Single-residue edits to a minibinder against 3-dehydroquinate dehydratase

The target was 3-dehydroquinate dehydratase from Acholeplasmataceae, with the sequence: MKALIINGPNLNMLGKRNQTHYGSLTLSELNELIKKTYPSIDFEFVQSNSESVLIDLLQTNDNYDFMLMNPGAFAHYSIALRDAFEIVTKPKGICHLSDIRLREEFRHIDLFEALADVYVKGLKEQSYLQAIEMLTKKI

The starting design was a 78-residue minibinder: HLSAEEAKAELSKLSEEQLEIAVKIAIAFMGFLSGNYEAIEKLYEESGSKIDFIVMYLQKLDDPEEQLAFIEQLKENY

Computed backbone of the complex, before any changes:
């Protein structure tokens, strides 16, 4: 079983951001937690701050059984990334570390939520684990 | 802010499958943070109850909104 895990803008800075919203693990430690939790899954991890890189990735990489994306701030405004995510036909999830509904008004809209087969927010690092668990049930 | 009794009440509403997922995630996270999965698995085995074990895990979470979100998203997504 193969999974593609995508992290959008600023997620390379995990472990150095407000822990009230983002947890305490670095991105590397988060990826290790995921791999250790699901040792039988072959994970590909990609992080980018670039909208165009993420769009190209979603359009061209289909070498997985399911995917999970934390789109970061692009969730709130990137129609272009949202349209690329819509094209994905394999089981696909969206997660957020924080509960975006409890934050600034401009974060309350998530363009990806209605498109996702699995949507998890507000559990910090656990948002990834719960999302992955549910995605594995859909393949 | 969930008490142990409130957490037990909410967890009693979950299916056996939802409880199994919650236990798996709790072991994974506590095992990772402690560096000792074997010790966490032994604690689970000694608890004799999925619900009691999950309550112990939730009580280690500092944020009561995270406690509620954990349970609610199991209900919504599974």
């Amino acid at each position: 079983m193969k999974a593609l895990i995508i992290n959008g803008p600023n997620l390379n800075m995990l472990g150095k951001r407000n822990q009230t919203h983002y947890g305490s693990l670095t991105l590397s430690e988060l990826n290790e937690l995921i791999k250790k939790t699901y040792p039988s899954i072959d994970f590909e991890f990609v992080q980018s701050n670039s909208e165009s890189v993420l769009i190209d990735l979603l359009q061209t990489n289909d070498n997985y059984d399911f995917m999970l994306m934390n789109p970061g701030a692009f969730a709130h405004y990137s129609i272009a990334l949202r349209d690329a995510f819509e094209i994905v036909t394999k089981p696909k999830g969206i997660c957020h570390l924080s509960d975006i509904r409890l934050r600034e008004e401009f974060r309350h809209i998530d363009l990806f939520e209605a498109l996702a087969d699995v949507y998890v927010k507000g559990l910090k690092e656990q948002s990834y684990l719960q999302a992955i668990e549910m995605l594995t049930k859909k393949i | 802010h969930l008490s142990a009794e409130e957490a037990k009440a909410e967890l009693s509403k979950l299916s056996e499958e939802q409880l199994e997922i919650a236990v798996k995630i709790a072991i994974a996270f506590m095992g990772f943070l402690s560096g000792n999965y074997e010790a966490i698995e032994k604690l689970y085995e000694e608890s004799g109850s999925k619900i009691d074990f999950i309550v112990m895990y939730l009580q280690k979470l500092d944020d009561p909104e995270e406690q509620l979100a954990f349970i609610e998203q199991l209900k919504e997504n599974y």

All structures and binding outcomes described here were predicted by computation, and none was measured.

The first mutant, L43→E, showed essentially unchanged predicted binding to the target. Position 43, in the binder's third helix, made no lasting contact with the target as either leucine or glutamate, which probably explains why the added charge mattered little. The starting design remained the parent sequence, meaning the best design so far, on which each new edit was made.

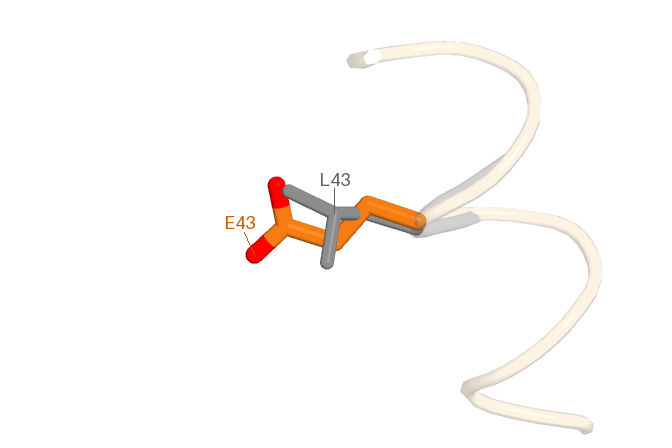
The L43→E site, with the old side chain gray and the new one orange; target residues, blue in close-ups, are too distant to appear here. These views use one predicted model apiece and draw its polar contacts as dashes; the text goes by what most predictions agree on, which may be fewer bonds.

For Q73→F, predicted affinity was far lower than that of the parent sequence. The glutamine, in the binder's fifth helix, had rested against target V120 and hydrogen-bonded to the backbone of target K121, whereas the mutant could not be placed reliably. Phenylalanine cannot form that bond and may also have been too bulky. The edit was discarded.

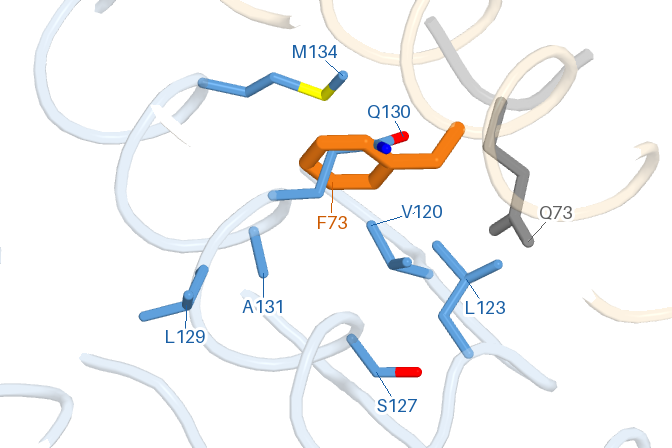
Q73→F, overlaid on the parent's pose, near target V120, L123, Q130 and M134.

When binding was modelled for F32→Y, the result was a large loss relative to the parent sequence. In the binder's second helix, F32 had lain among target L25, E29, E32, L33 and K36. With tyrosine, no dependable binding mode emerged, suggesting that a hydroxyl was poorly accommodated among the leucines and the aliphatic stems of the charged residues. Phenylalanine was retained.

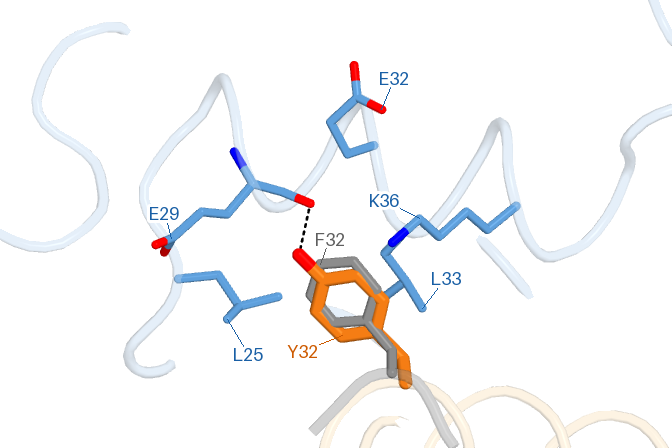
Binder edit F32→Y amid target L25, E29, E32, L33 and K36.

L74→I gave a worse predicted binder and was set aside. This fifth-helix leucine had touched target Q130 and hydrogen-bonded to it through its own backbone, but the mutant's placement was uncertain. Isoleucine branches closer to the backbone, which may have disturbed the local fit.

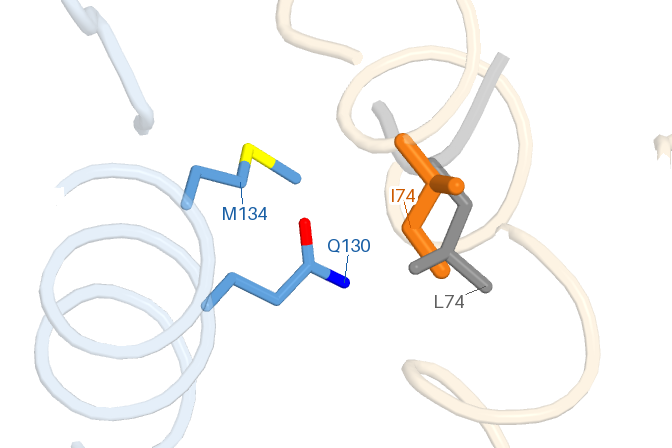
L74→I beside target Q130 and M134.

The N77→H mutant showed about the same computed binding as the parent sequence and was not carried forward. At the end of the binder's fifth helix, histidine reproduced asparagine's hydrogen bond to the backbone of target Y119 and its contact with target M134. Either polar side chain could apparently fill this role.

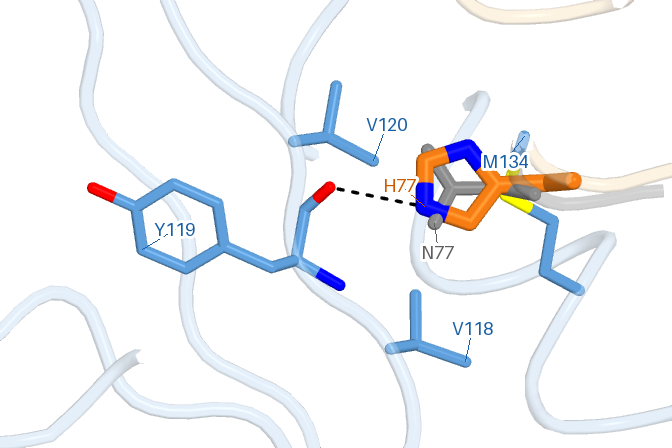
N77→H with target V118, Y119, V120 and M134.

For F29→I, predicted affinity was higher than that of the parent sequence. In the binder's second helix, phenylalanine had contacted target L33, E125 and Q126, whereas isoleucine settled against Q126 and L129. Binder F70 also gained contact with target Q126, and binder Q73 with target L123, so the smaller side chain may have let the fifth helix sit more snugly. This mutant became the parent sequence.

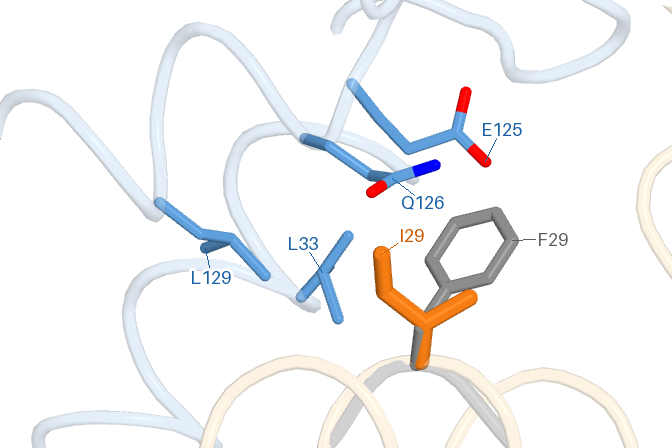
Binder edit F29→I with target L33, E125, Q126 and L129.

Binding was computed for F32→Y on this new background, and the result was a loss relative to the parent sequence. Tyrosine kept the contacts with target L25, E32, L33 and K36, and hydrogen-bonded to the backbone of target E29 in place of packing against that residue. The bond perhaps failed to repay the cost of removing the hydroxyl from water. The edit was again rejected.

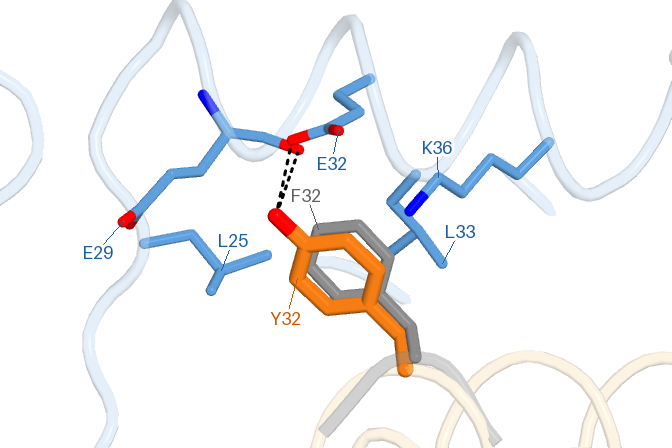
F32→Y in the binder carrying I29, with target L25, E29, E32, L33 and K36.

F70→I produced a better predicted binder. The fifth-helix phenylalanine had leaned on target Q126, with its backbone hydrogen-bonded to target Q130; isoleucine lacked that bond but reached both L123 and Q126. Binder I29 gained contact with target E125, while binder Y78 met target E133 and bonded to the backbone of target Q130. In exchange, binder Y57 lost its packing against target Q126, and binder N77 its bond to target Y119. A compact aliphatic group seemed to fit better overall, and the edit joined F29→I in the parent sequence.

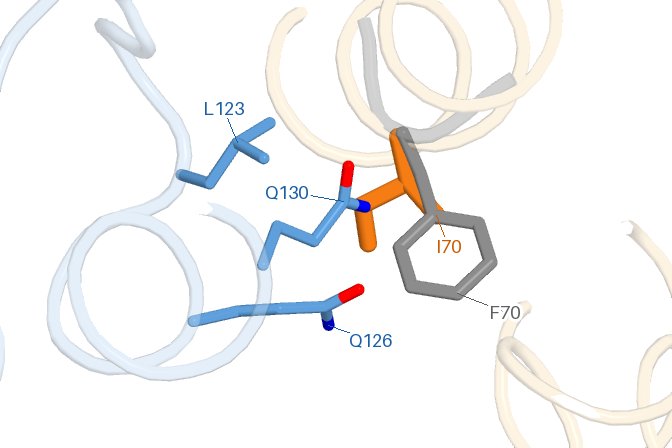
F70→I with target L123, Q126 and Q130.

The E65→S mutant showed little change in predicted binding and was not adopted. The glutamate, in the binder's fifth helix, had only grazed target L102, and serine made no persistent contact. Although binder E66 gained packing against target K124, position 65 itself appeared peripheral.

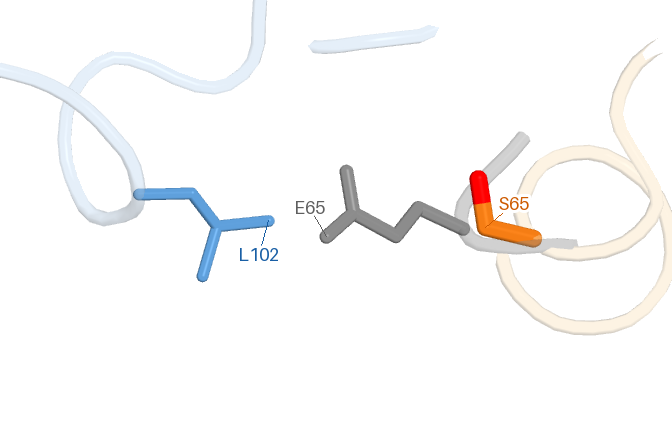
E65→S near target L102.

For I29→N, expected affinity was far below that of the parent sequence. Binder I29 had nestled against target E125, Q126 and L129, and the mutant found no convincing position on the target. Asparagine is polar and a poor helix former, so this site probably needed the nonpolar surface that both isoleucine and phenylalanine had offered. Isoleucine stayed.

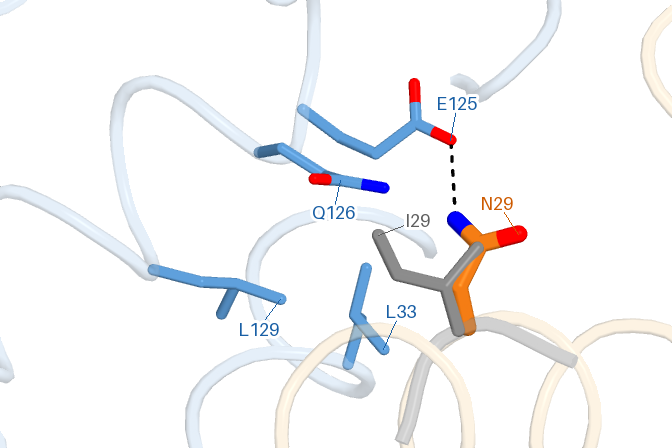
Binder edit I29→N with target L33, E125, Q126 and L129.

Modelling the binding of I25→K returned a large loss relative to the parent sequence. Binder I25, a turn from I29 on the second helix, had fitted against target Q126, L129 and Q130. The mutant complex was too uncertain to interpret, but lysine would plausibly have brought a charge into a sheltered site beside target L129. The edit was dropped.

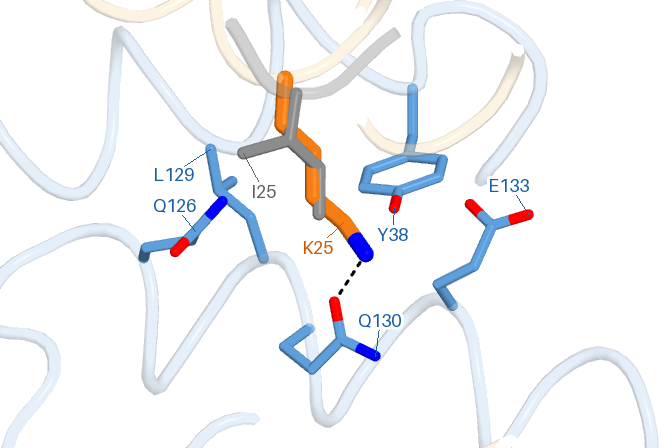
Binder edit I25→K with target Y38, Q126, L129, Q130 and E133.

L74→S made no appreciable difference to predicted binding, and the parent sequence was kept. Serine only brushed target Q130, against which leucine had rested. Binder N77 gained a hydrogen bond to Q130, while binder Y78 lost its bond to that residue's backbone, and binder K24 and Y78 both lost packing against target E133. Leucine's bulk thus seemed dispensable, and the earlier isoleucine result may have reflected shape, although it arose in a different parent.

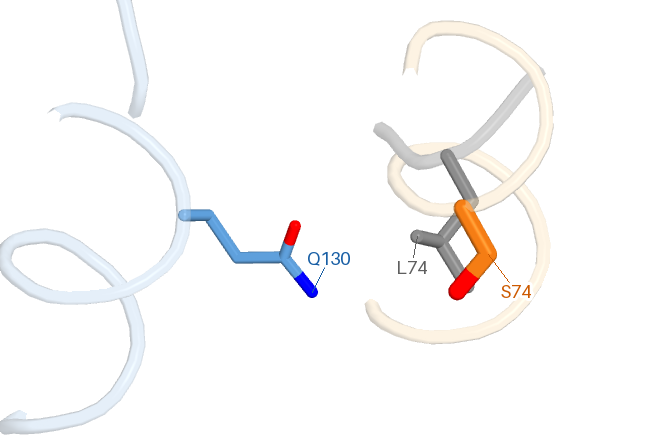
L74→S beside target Q130.

The A69→Y mutant showed reduced predicted binding and was discarded. The fifth-helix alanine had lightly touched the target loop at G122 and L123. Tyrosine covered K121, G122 and L123 and hydrogen-bonded to the K121 backbone, but binder Q73 lost its contact with target V120. The ring may therefore have gained its contacts by displacing a more useful neighbour.

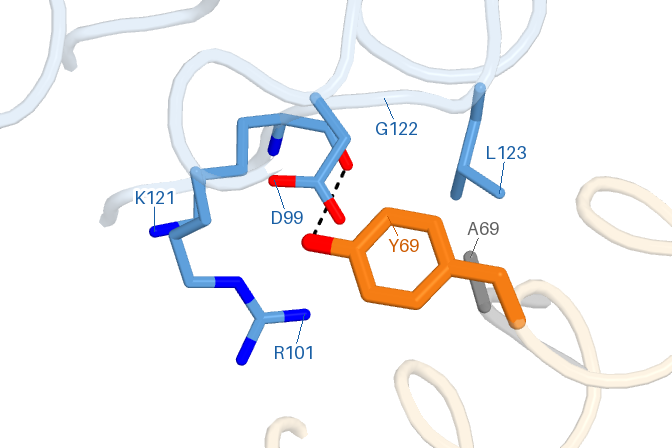
A69→Y with target D99, R101, K121, G122 and L123.

For A28→I, computed affinity was much lower than that of the parent sequence. Both side chains touched target T37 from the binder's second helix, but in the mutant binder I29 lost contact with target E125, and binder L74 with target Q130. The larger residue probably acted as a wedge between the proteins. Alanine was retained.

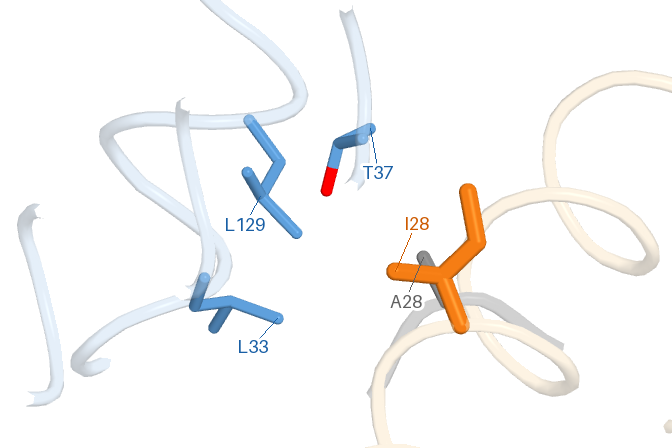
A28→I with target L33, T37 and L129.

When binding was predicted for A22→L, the result was a large gain over the parent sequence. The second-helix alanine had made no sustained target contact, and leucine only skimmed target Q126 and Q130. Hydrogen bonds returned between the backbone of binder I70 and target Q130, and between binder Q73 and the backbone of target K121. Meanwhile, binder K24 and Q73 lost packing against target E133 and L123, respectively, and binder Y78 lost its bond to target Q130. Leucine may have steadied the binder's helices, but the contacts alone did not explain so large an effect. The mutant became the parent sequence.

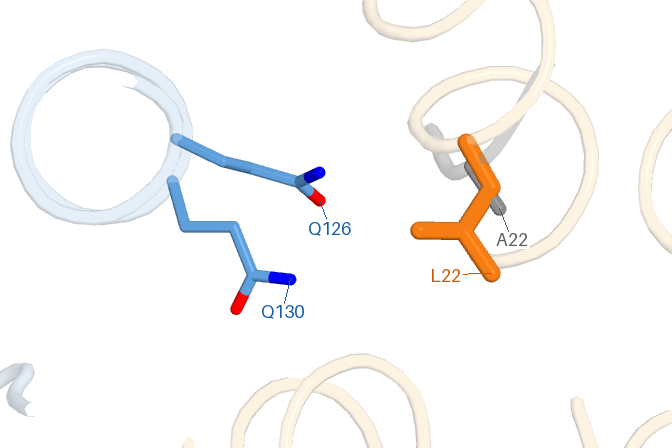
A22→L near target Q126 and Q130.

K24→L yielded a far worse predicted binder and was rejected. From the binder's second helix, lysine had lain against target Y38 and formed a salt bridge with target E133. The shorter, uncharged leucine scarcely reached E133, and renewed contact between binder Q73 and target L123 apparently could not compensate.

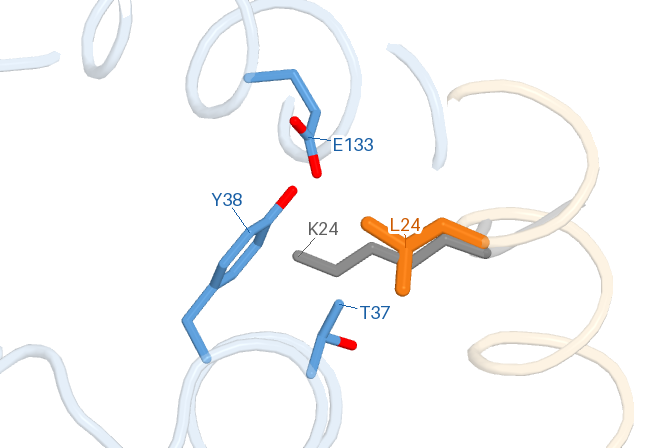
K24→L with target T37, Y38 and E133.

The I25→T mutant showed weaker predicted binding and was not kept. Threonine hydrogen-bonded to target Q126 and still touched L129, but gave up isoleucine's packing against Q126 and Q130. Binder I70 also lost contact with Q126, although binder K24, Q73 and N77 gained interactions with target E133, K121 and Y119, respectively. Together with the lysine mutant, this suggested that nonpolar bulk mattered more at binder position 25 than polar bonding.

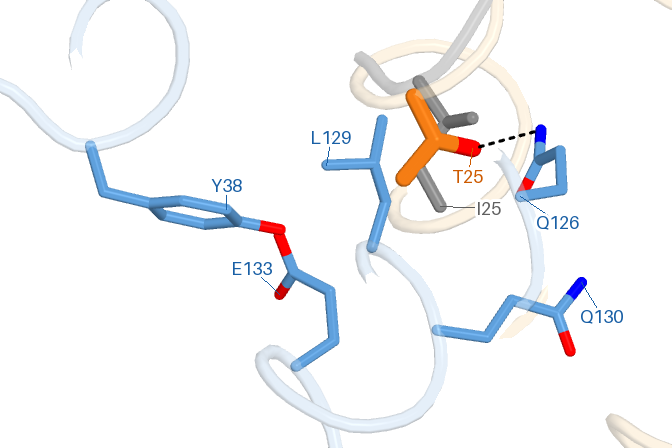
Binder edit I25→T with target Y38, Q126, L129, Q130 and E133.

The best design overall carried F29→I, F70→I and A22→L. It had a confidently modelled interface and was predicted to bind far better than the starting design. Its sequence was: HLSAEEAKAELSKLSEEQLEILVKIAIAIMGFLSGNYEAIEKLYEESGSKIDFIVMYLQKLDDPEEQLAIIEQLKENY

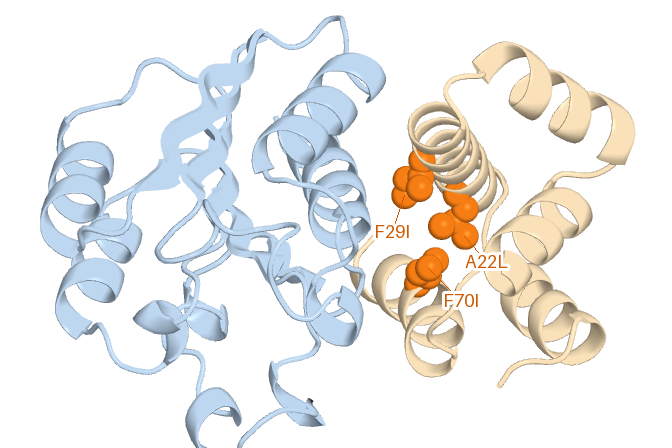
The whole final complex, with the target pale blue, the binder pale orange and the side chains that differ from the start as orange spheres.

Taken together, the predictions favored a binder whose second and fifth helices presented aliphatic side chains to the target surface around L123, Q126, L129 and Q130. Isoleucine was the preferred residue among those tried at binder positions 25, 29 and 70, with leucine at the margin in position 22. Along the second helix, the models also favored a lysine at 24 to pair with target E133, a small alanine at 28 against target T37, and a phenylalanine at 32 beside target L25 and L33. On the fifth helix, they preferred a glutamine at 73, able to bond to the backbone of target K121. Salt bridges from binder E17 and E66 to target K137 and K124, respectively, and the contacts of binder Y57 and Y78 rounded out the interface but were never tested by editing.

The predictions argued against polar or charged residues at binder positions 25 and 29, loss of the lysine at 24, added bulk at 28, 69 or 73, a hydroxyl on the ring at 32, and isoleucine at 74. They tolerated, without benefit, glutamate at 43, serine at 65 or 74, and histidine at 77.